Biochemist: Our target is a single domain-containing protein from the hookworm Necator americanus, and the binder is a 70-residue minibinder built from three helices. Here are the two sequences we begin with.
Target: MILRNVSTFLMVVLTNVFAEFCGNNRIPFGIEVHKDGHVILLCSRPNCHEKKYAECPERAQSRSCPSNTSWVGGLQRTVDGQLFLQCCEYPLMEKYGQLMFTDVVVRRGEFFEAEEKYDKNDEDVVHFDLITNIRKGVDDRGEFYSLTVHRYFCGKIPDTPPVWYQKKNWPFWPEMEIEQQS
Starting design: MRDQQRIFEKRYALRAFKKGFRYYHKLARKSGDYSAVLRFIREFKRYIKENDLSTENMRAQVERFIRERL
How does the starting design sit?

Structural biologist: Helices 1 and 3 do most of the work. On helix 1, the binder's Ile7 rests against target Glu32, His34 and Gly109, while Arg11 and Arg15 form salt bridges with target acids. On helix 3, Gln61 hydrogen-bonds to the backbone of target Phe111 and Glu113. Helix 2 adds little beyond Lys45 against target Trp173. All of this is modelled: the structures and every gain or loss in binding come from computation, not from the bench.

Biochemist: Let's start in the middle of helix 1, with K10I. What happens?

Structural biologist: K10I is predicted to be severely damaging, so the starting design stays the running best. Lys10 hydrogen-bonds to the backbone of target Gly109 and lies against target Phe111; Ile10 keeps only the Phe111 contact. Elsewhere, the binder's Met58 loses Phe111, and Val62 and Glu63 lose Trp173. The damage may come from this wider loosening as much as from the missing hydrogen bond; the contacts don't separate the two.

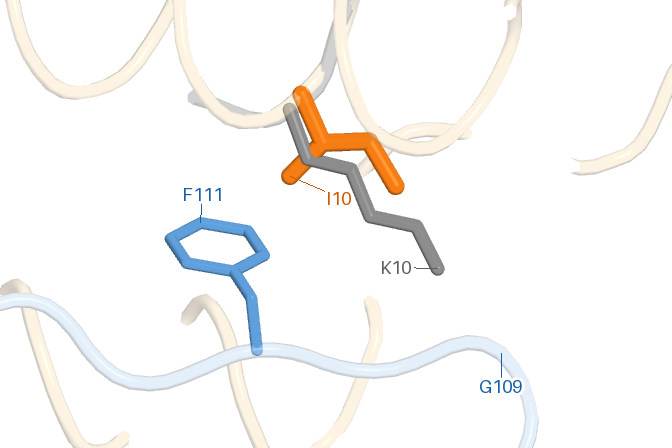
Close-up of K10I, with the old side chain in gray, the new one in orange and the target's Gly109 and Phe111 in blue. Throughout, dashed lines are the polar contacts of just the one model drawn; some don't hold up in repeat predictions, and the text doesn't count them.

Biochemist: Next is R67K, near the end of helix 3.

Structural biologist: That replacement is predicted to be tolerated, with binding about level, and it is not carried forward. Arg67 rests against target Trp164 and Trp170, whereas Lys67 holds no lasting contact. The binder shifts a little, and its Lys45, Val62 and Glu63 all let go of target Trp173. Since so much contact disappears at so little predicted cost, these tryptophan contacts probably contribute little.

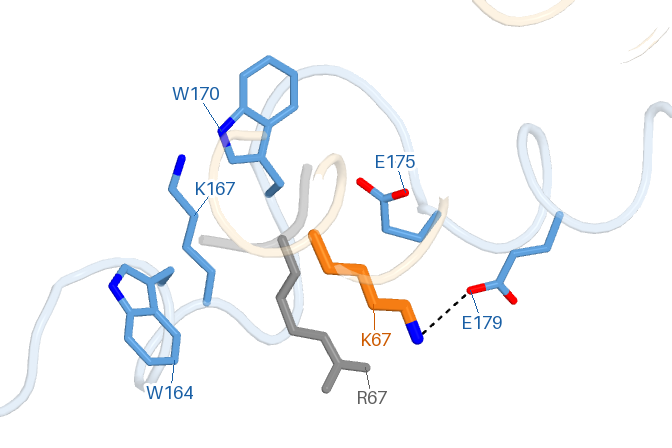
Close-up of R67K, with the target's Trp164, Lys167, Trp170, Glu175 and Glu179 drawn.

Biochemist: And N57S, by the start of helix 3?

Structural biologist: This one is computed to be favorable, and N57S becomes the running best. Asn57 already touches target Glu110 and hydrogen-bonds through its side chain to the backbone of target Phe111. Ser57 keeps both and adds a hydrogen bond from its own backbone to Glu110. The binder's Glu56 gains a similar backbone bond and Thr55 a contact, both with Glu110, though Gln61 no longer lies against Phe111. Serine is smaller, which perhaps lets this stretch settle closer to the target.

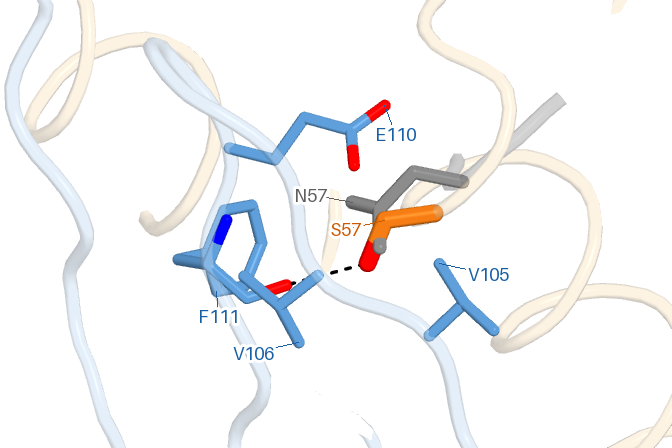
Close-up of N57S, with the target's Val105, Val106, Glu110 and Phe111 drawn.

Biochemist: Now R11K on helix 1, which keeps the positive charge.

Structural biologist: Even so, the replacement is predicted to be highly damaging, and the running best is unchanged. Arg11 forms salt bridges with target Glu32 and Glu113 and rests against Glu32, Leu42 and Phe111. For Lys11 the model gives no placement we can trust, so its contacts can't be read. The charge is the same, so charge alone is apparently not enough here.

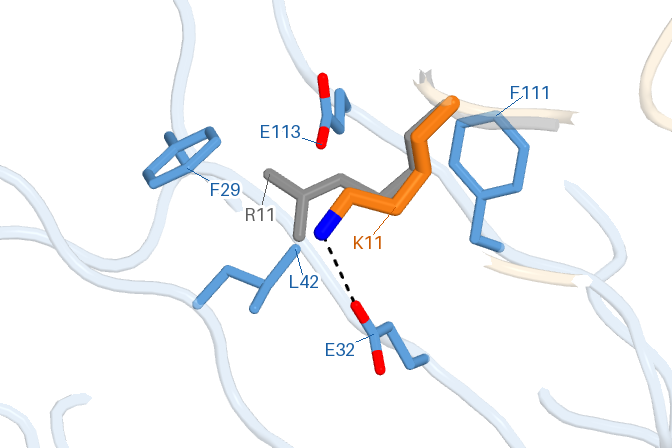
Close-up of R11K, with the target's Phe29, Glu32, Leu42, Phe111 and Glu113 drawn.

Biochemist: What about E63T on helix 3?

Structural biologist: Binding is predicted to stay about where it was, and the design is set aside. Glu63 lies against target Trp173; Thr63 makes no lasting contact. An acidic side chain on an aromatic ring is probably a weak partnership, so little is lost with it.

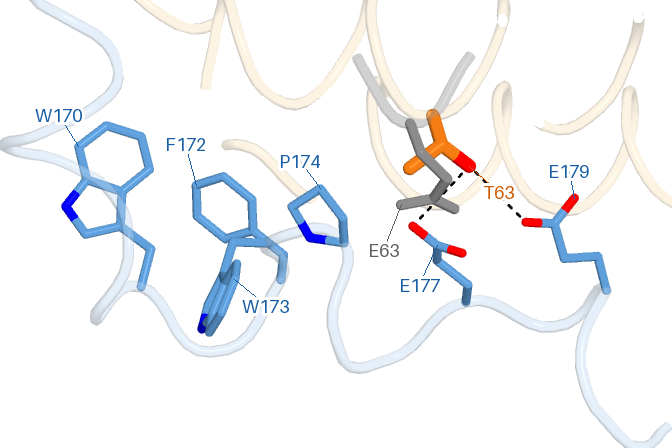
Close-up of E63T, with the target's Trp170, Phe172, Trp173, Pro174, Glu177 and Glu179 drawn.

Biochemist: Back to position 67, this time with an aromatic ring: R67H.

Structural biologist: It is computed to be neutral, so the running best stands. In that design Arg67 rests against target Trp164, and His67 only grazes it. The binder's Glu63 also loses Trp173. Lysine was tolerated here too, which suggests that the position is not demanding.

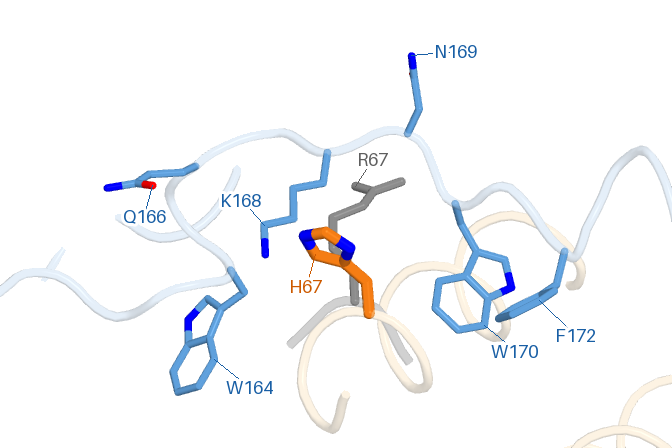
Close-up of R67H, with the target's Trp164, Gln166, Lys168, Asn169, Trp170 and Phe172 drawn.

Biochemist: Position 10 again, now with K10R?

Structural biologist: K10R is predicted to be tolerated, no better and no worse, and is not kept. Arg10 still lies against target Phe111 but gives up Lys10's hydrogen bond to the backbone of Gly109. That bond therefore seems dispensable, and its loss is unlikely to be the whole story behind K10I.

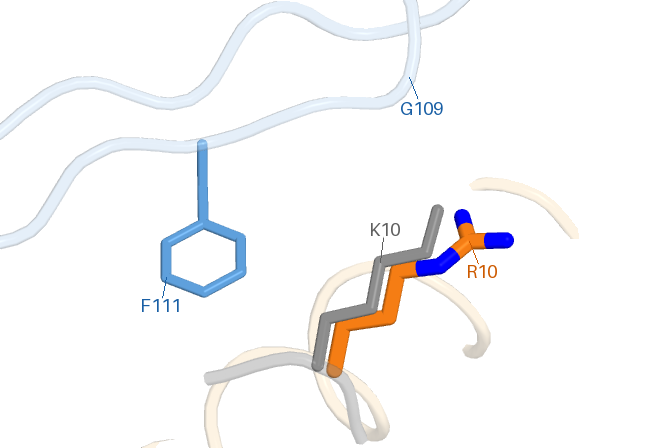
Close-up of K10R, with the target's Gly109 and Phe111 drawn.

Biochemist: Then R69K, close to the binder's C-terminus.

Structural biologist: It is computed to be unfavorable, a plain loss, and the running best holds. Arg69 forms a salt bridge with target Glu115, while Lys69 has no lasting contact. Both side chains are positive, but arginine can make more hydrogen bonds to an acid, which may be what keeps it in place.

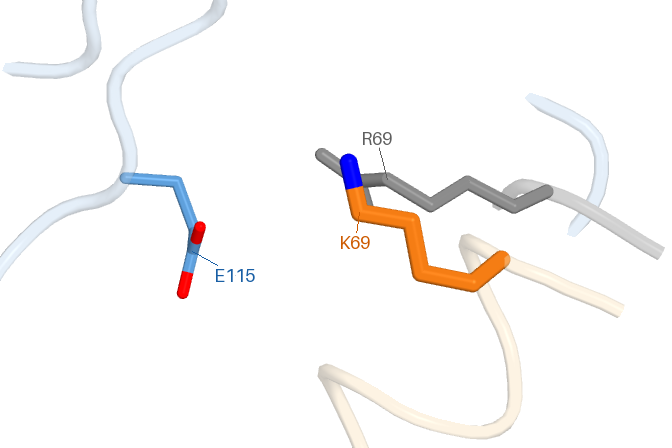
Close-up of R69K, with the target's Glu115 drawn.

Biochemist: K49H takes us to helix 2.

Structural biologist: No real change is predicted, and the replacement isn't adopted. Neither Lys49 nor His49 has a lasting contact with the target. Around them, the binder's Leu38 and Arg42 gain target Trp173 as Glu63 loses it. A residue that doesn't touch the target would be expected to matter little.

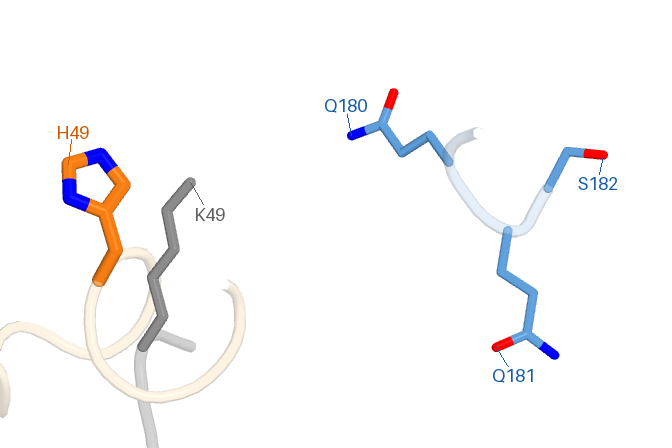
Close-up of K49H, with the target's Gln180, Gln181 and Ser182 drawn.

Biochemist: Position 10 once more, with K10M?

Structural biologist: K10M is predicted to be advantageous and joins N57S in the running best. Met10 keeps the contact with target Phe111 and drops the hydrogen bond to Gly109. The binder shifts, its Glu63 and Glu68 lose Trp173 and Trp164, and its Arg6 comes near target Lys35, a like charge. A nonpolar side chain suits Phe111, but isoleucine is nonpolar too, so methionine's unbranched, flexible shape may be what counts.

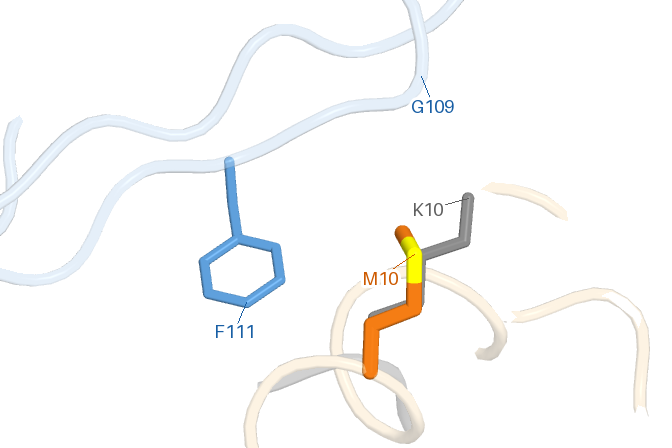
Close-up of K10M, with the old binder laid onto the new pose and the target's Gly109 and Phe111 drawn.

Biochemist: Q61I, in the middle of helix 3?

Structural biologist: That is predicted to be damaging, and it is dropped. Gln61 hydrogen-bonds to the backbone of target Phe111 and Glu113 and rests against Phe112; Ile61 only lies against Phe111. The binder's Arg15 loses its salt bridge with Glu113, although Thr55 and Ser57 gain hydrogen bonds to Glu110. Isoleucine's side chain can't hydrogen-bond, which probably accounts for part of the loss.

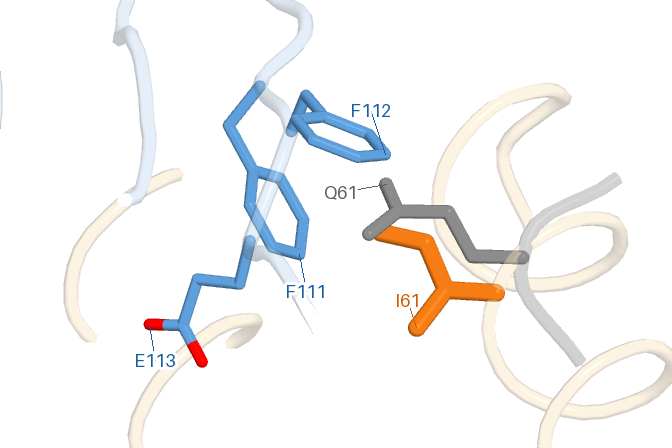
Close-up of Q61I, with the target's Phe111, Phe112 and Glu113 drawn.

Biochemist: Would Q61Y, which has a hydroxyl group, do any differently?

Structural biologist: It is computed to be strongly unfavorable, so Gln61 stays. The model offers no reliable placement for Tyr61, and so no contacts to compare with glutamine's. Tyrosine is much bulkier, and it may simply not fit where glutamine does.

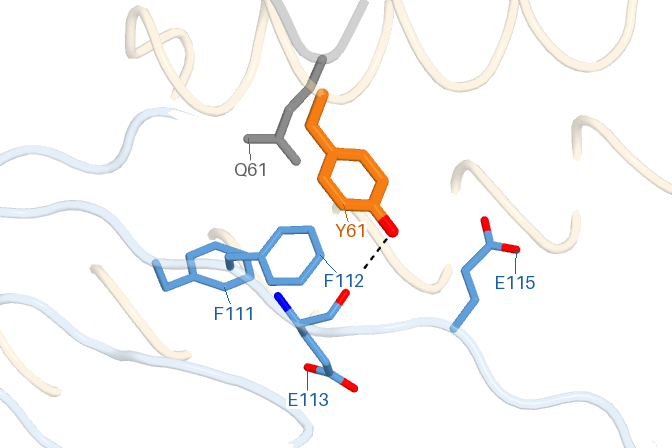
Close-up of Q61Y, with the target's Phe111, Phe112, Glu113 and Glu115 drawn.

Biochemist: F17M, on helix 1?

Structural biologist: Predicted binding is essentially unchanged, and Phe17 is retained. Neither side chain has a lasting contact with the target, though the binder shifts slightly. Swapping one nonpolar residue for another away from the interface is plausibly a mild change.

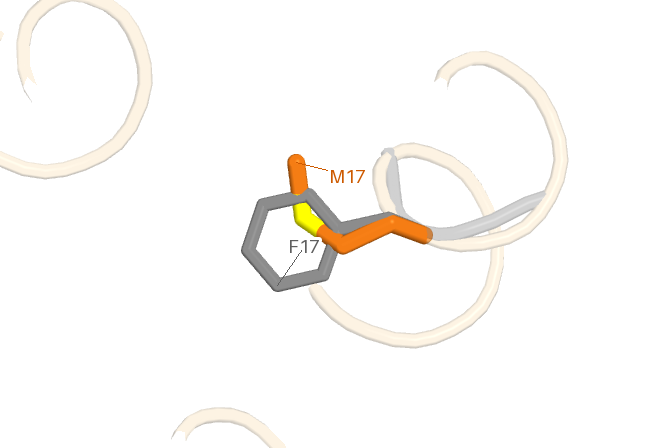
Close-up of F17M, with the old binder laid onto the new pose and no target residue close enough to be drawn.

Biochemist: E68Q removes a charge from helix 3. Does that matter?

Structural biologist: Hardly: the replacement is predicted to be tolerated, but it brings no gain and isn't kept. Glu68 forms a salt bridge with target Arg151. Gln68 loses that and rests against target Trp164 instead, as the binder shifts. The new contact may roughly offset the old one.

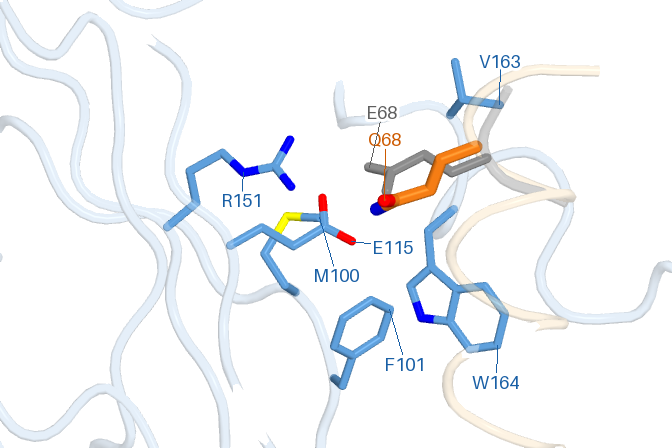
Close-up of E68Q, with the old binder laid onto the new pose and the target's Met100, Phe101, Glu115, Arg151, Val163 and Trp164 drawn.

Biochemist: K18R, one basic residue for another on helix 1?

Structural biologist: It is computed to be favorable, and K18R is added to the running best. Lys18 forms a salt bridge with target Glu115 and lies against it. Arg18 keeps the touch without the salt bridge, and its side chain hydrogen-bonds to the backbone of Glu113. The binder shifts, bringing its Glu68 near Glu115, a like charge. Arginine's greater capacity for hydrogen bonds probably helps.

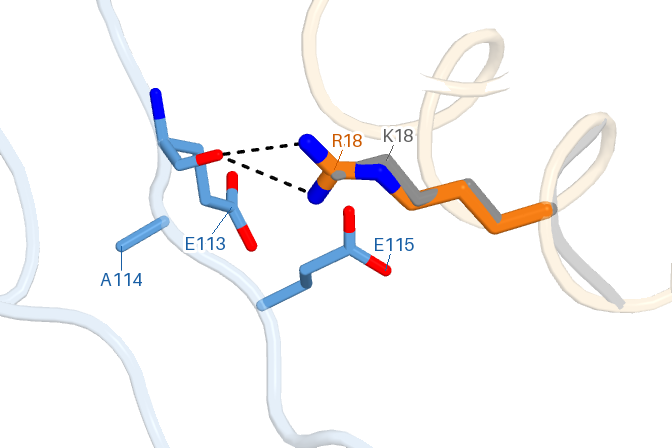
Close-up of K18R, with the old binder laid onto the new pose and the target's Glu113, Ala114 and Glu115 drawn.

Biochemist: Arg6 sits near a like charge. What does R6I do?

Structural biologist: R6I is predicted to be heavily damaging, and the running best is untouched. Arg6's only listed neighbor is target Lys35, which should repel it, and Ile6 has no lasting contact at all. Yet the whole binder lands in a different pose. The contacts don't explain why.

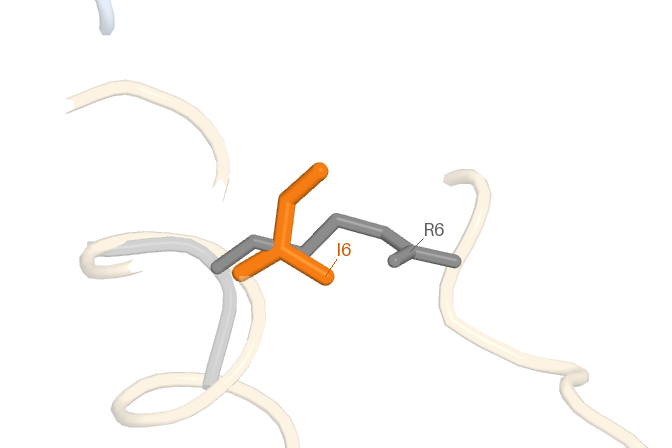
Close-up of R6I, with the old binder laid onto the new pose and no target residue close enough to be drawn.

Biochemist: And R18S, at the position that has just become arginine?

Structural biologist: This replacement is computed to be very unfavorable, so Arg18 remains. Ser18 loses both the hydrogen bond to the backbone of target Glu113 and the contact with Glu115, and the binder takes up a different pose. Serine is short and uncharged, so it probably can't replace what arginine does beside these acids.

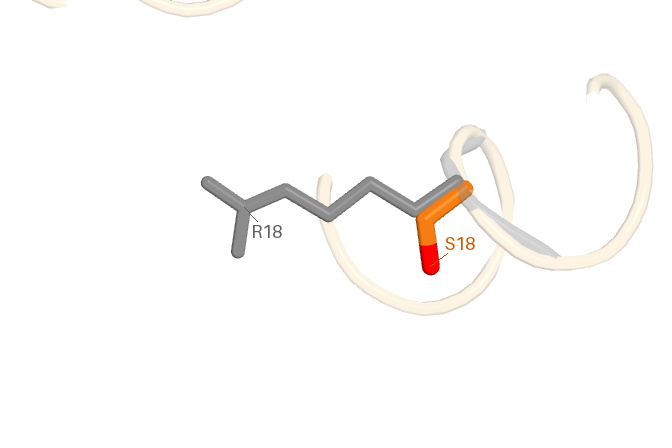
Close-up of R18S, with the old binder laid onto the new pose and no target residue close enough to be drawn.

Biochemist: Q61E is close to glutamine in size but carries a negative charge. How does it fare?

Structural biologist: Badly: it is predicted to be severely damaging, and Gln61 is kept. The hydrogen bonds to Phe111 and Glu113 disappear, the pose changes, and Glu61 just brushes target Glu175. A negative charge is probably unwelcome near so many target acids.

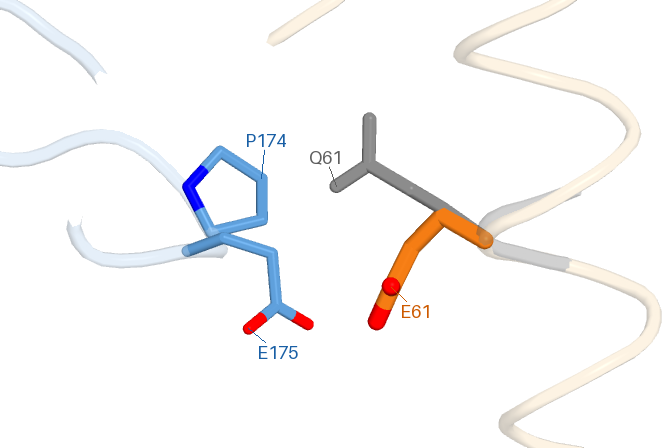
Close-up of Q61E, with the old binder laid onto the new pose and the target's Pro174 and Glu175 drawn.

Biochemist: So which design comes out on top?

Structural biologist: The one carrying K10M/K18R/N57S. It is predicted to bind far better than the starting design, and the model is confident of its interface.
Final design: MRDQQRIFEMRYALRAFRKGFRYYHKLARKSGDYSAVLRFIREFKRYIKENDLSTESMRAQVERFIRERL

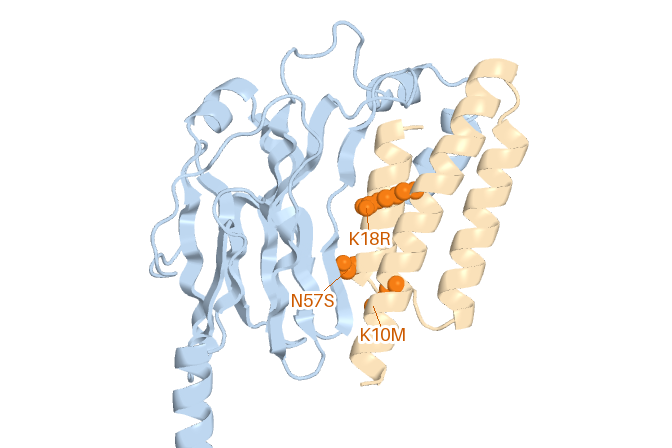
The whole final complex, with the target in pale blue, the binder in pale orange and the side chains that differ from the start shown as orange spheres.

Biochemist: What, then, does this target want from a binder?

Structural biologist: The predictions favor basic residues on helix 1 facing target Glu32, Glu113 and Glu115, and they favor arginine over lysine at 11, 18 and 69. Position 61 calls for glutamine, which is uncharged and able to hydrogen-bond to the strand's backbone; isoleucine, tyrosine and glutamate all lose out. Serine is preferred to asparagine at 57, beside Glu110. At 10, against Phe111, methionine does best, lysine and arginine are acceptable, and isoleucine is one to avoid.

Biochemist: And where is there freedom?

Structural biologist: Positions 17, 49, 63, 67 and 68 each accept the replacements tried there, so they look like places to adjust other properties. Arg6 is the caution: it has no evident good contact, yet isoleucine there is predicted to be costly. Whether any of these designs really binds is still unknown.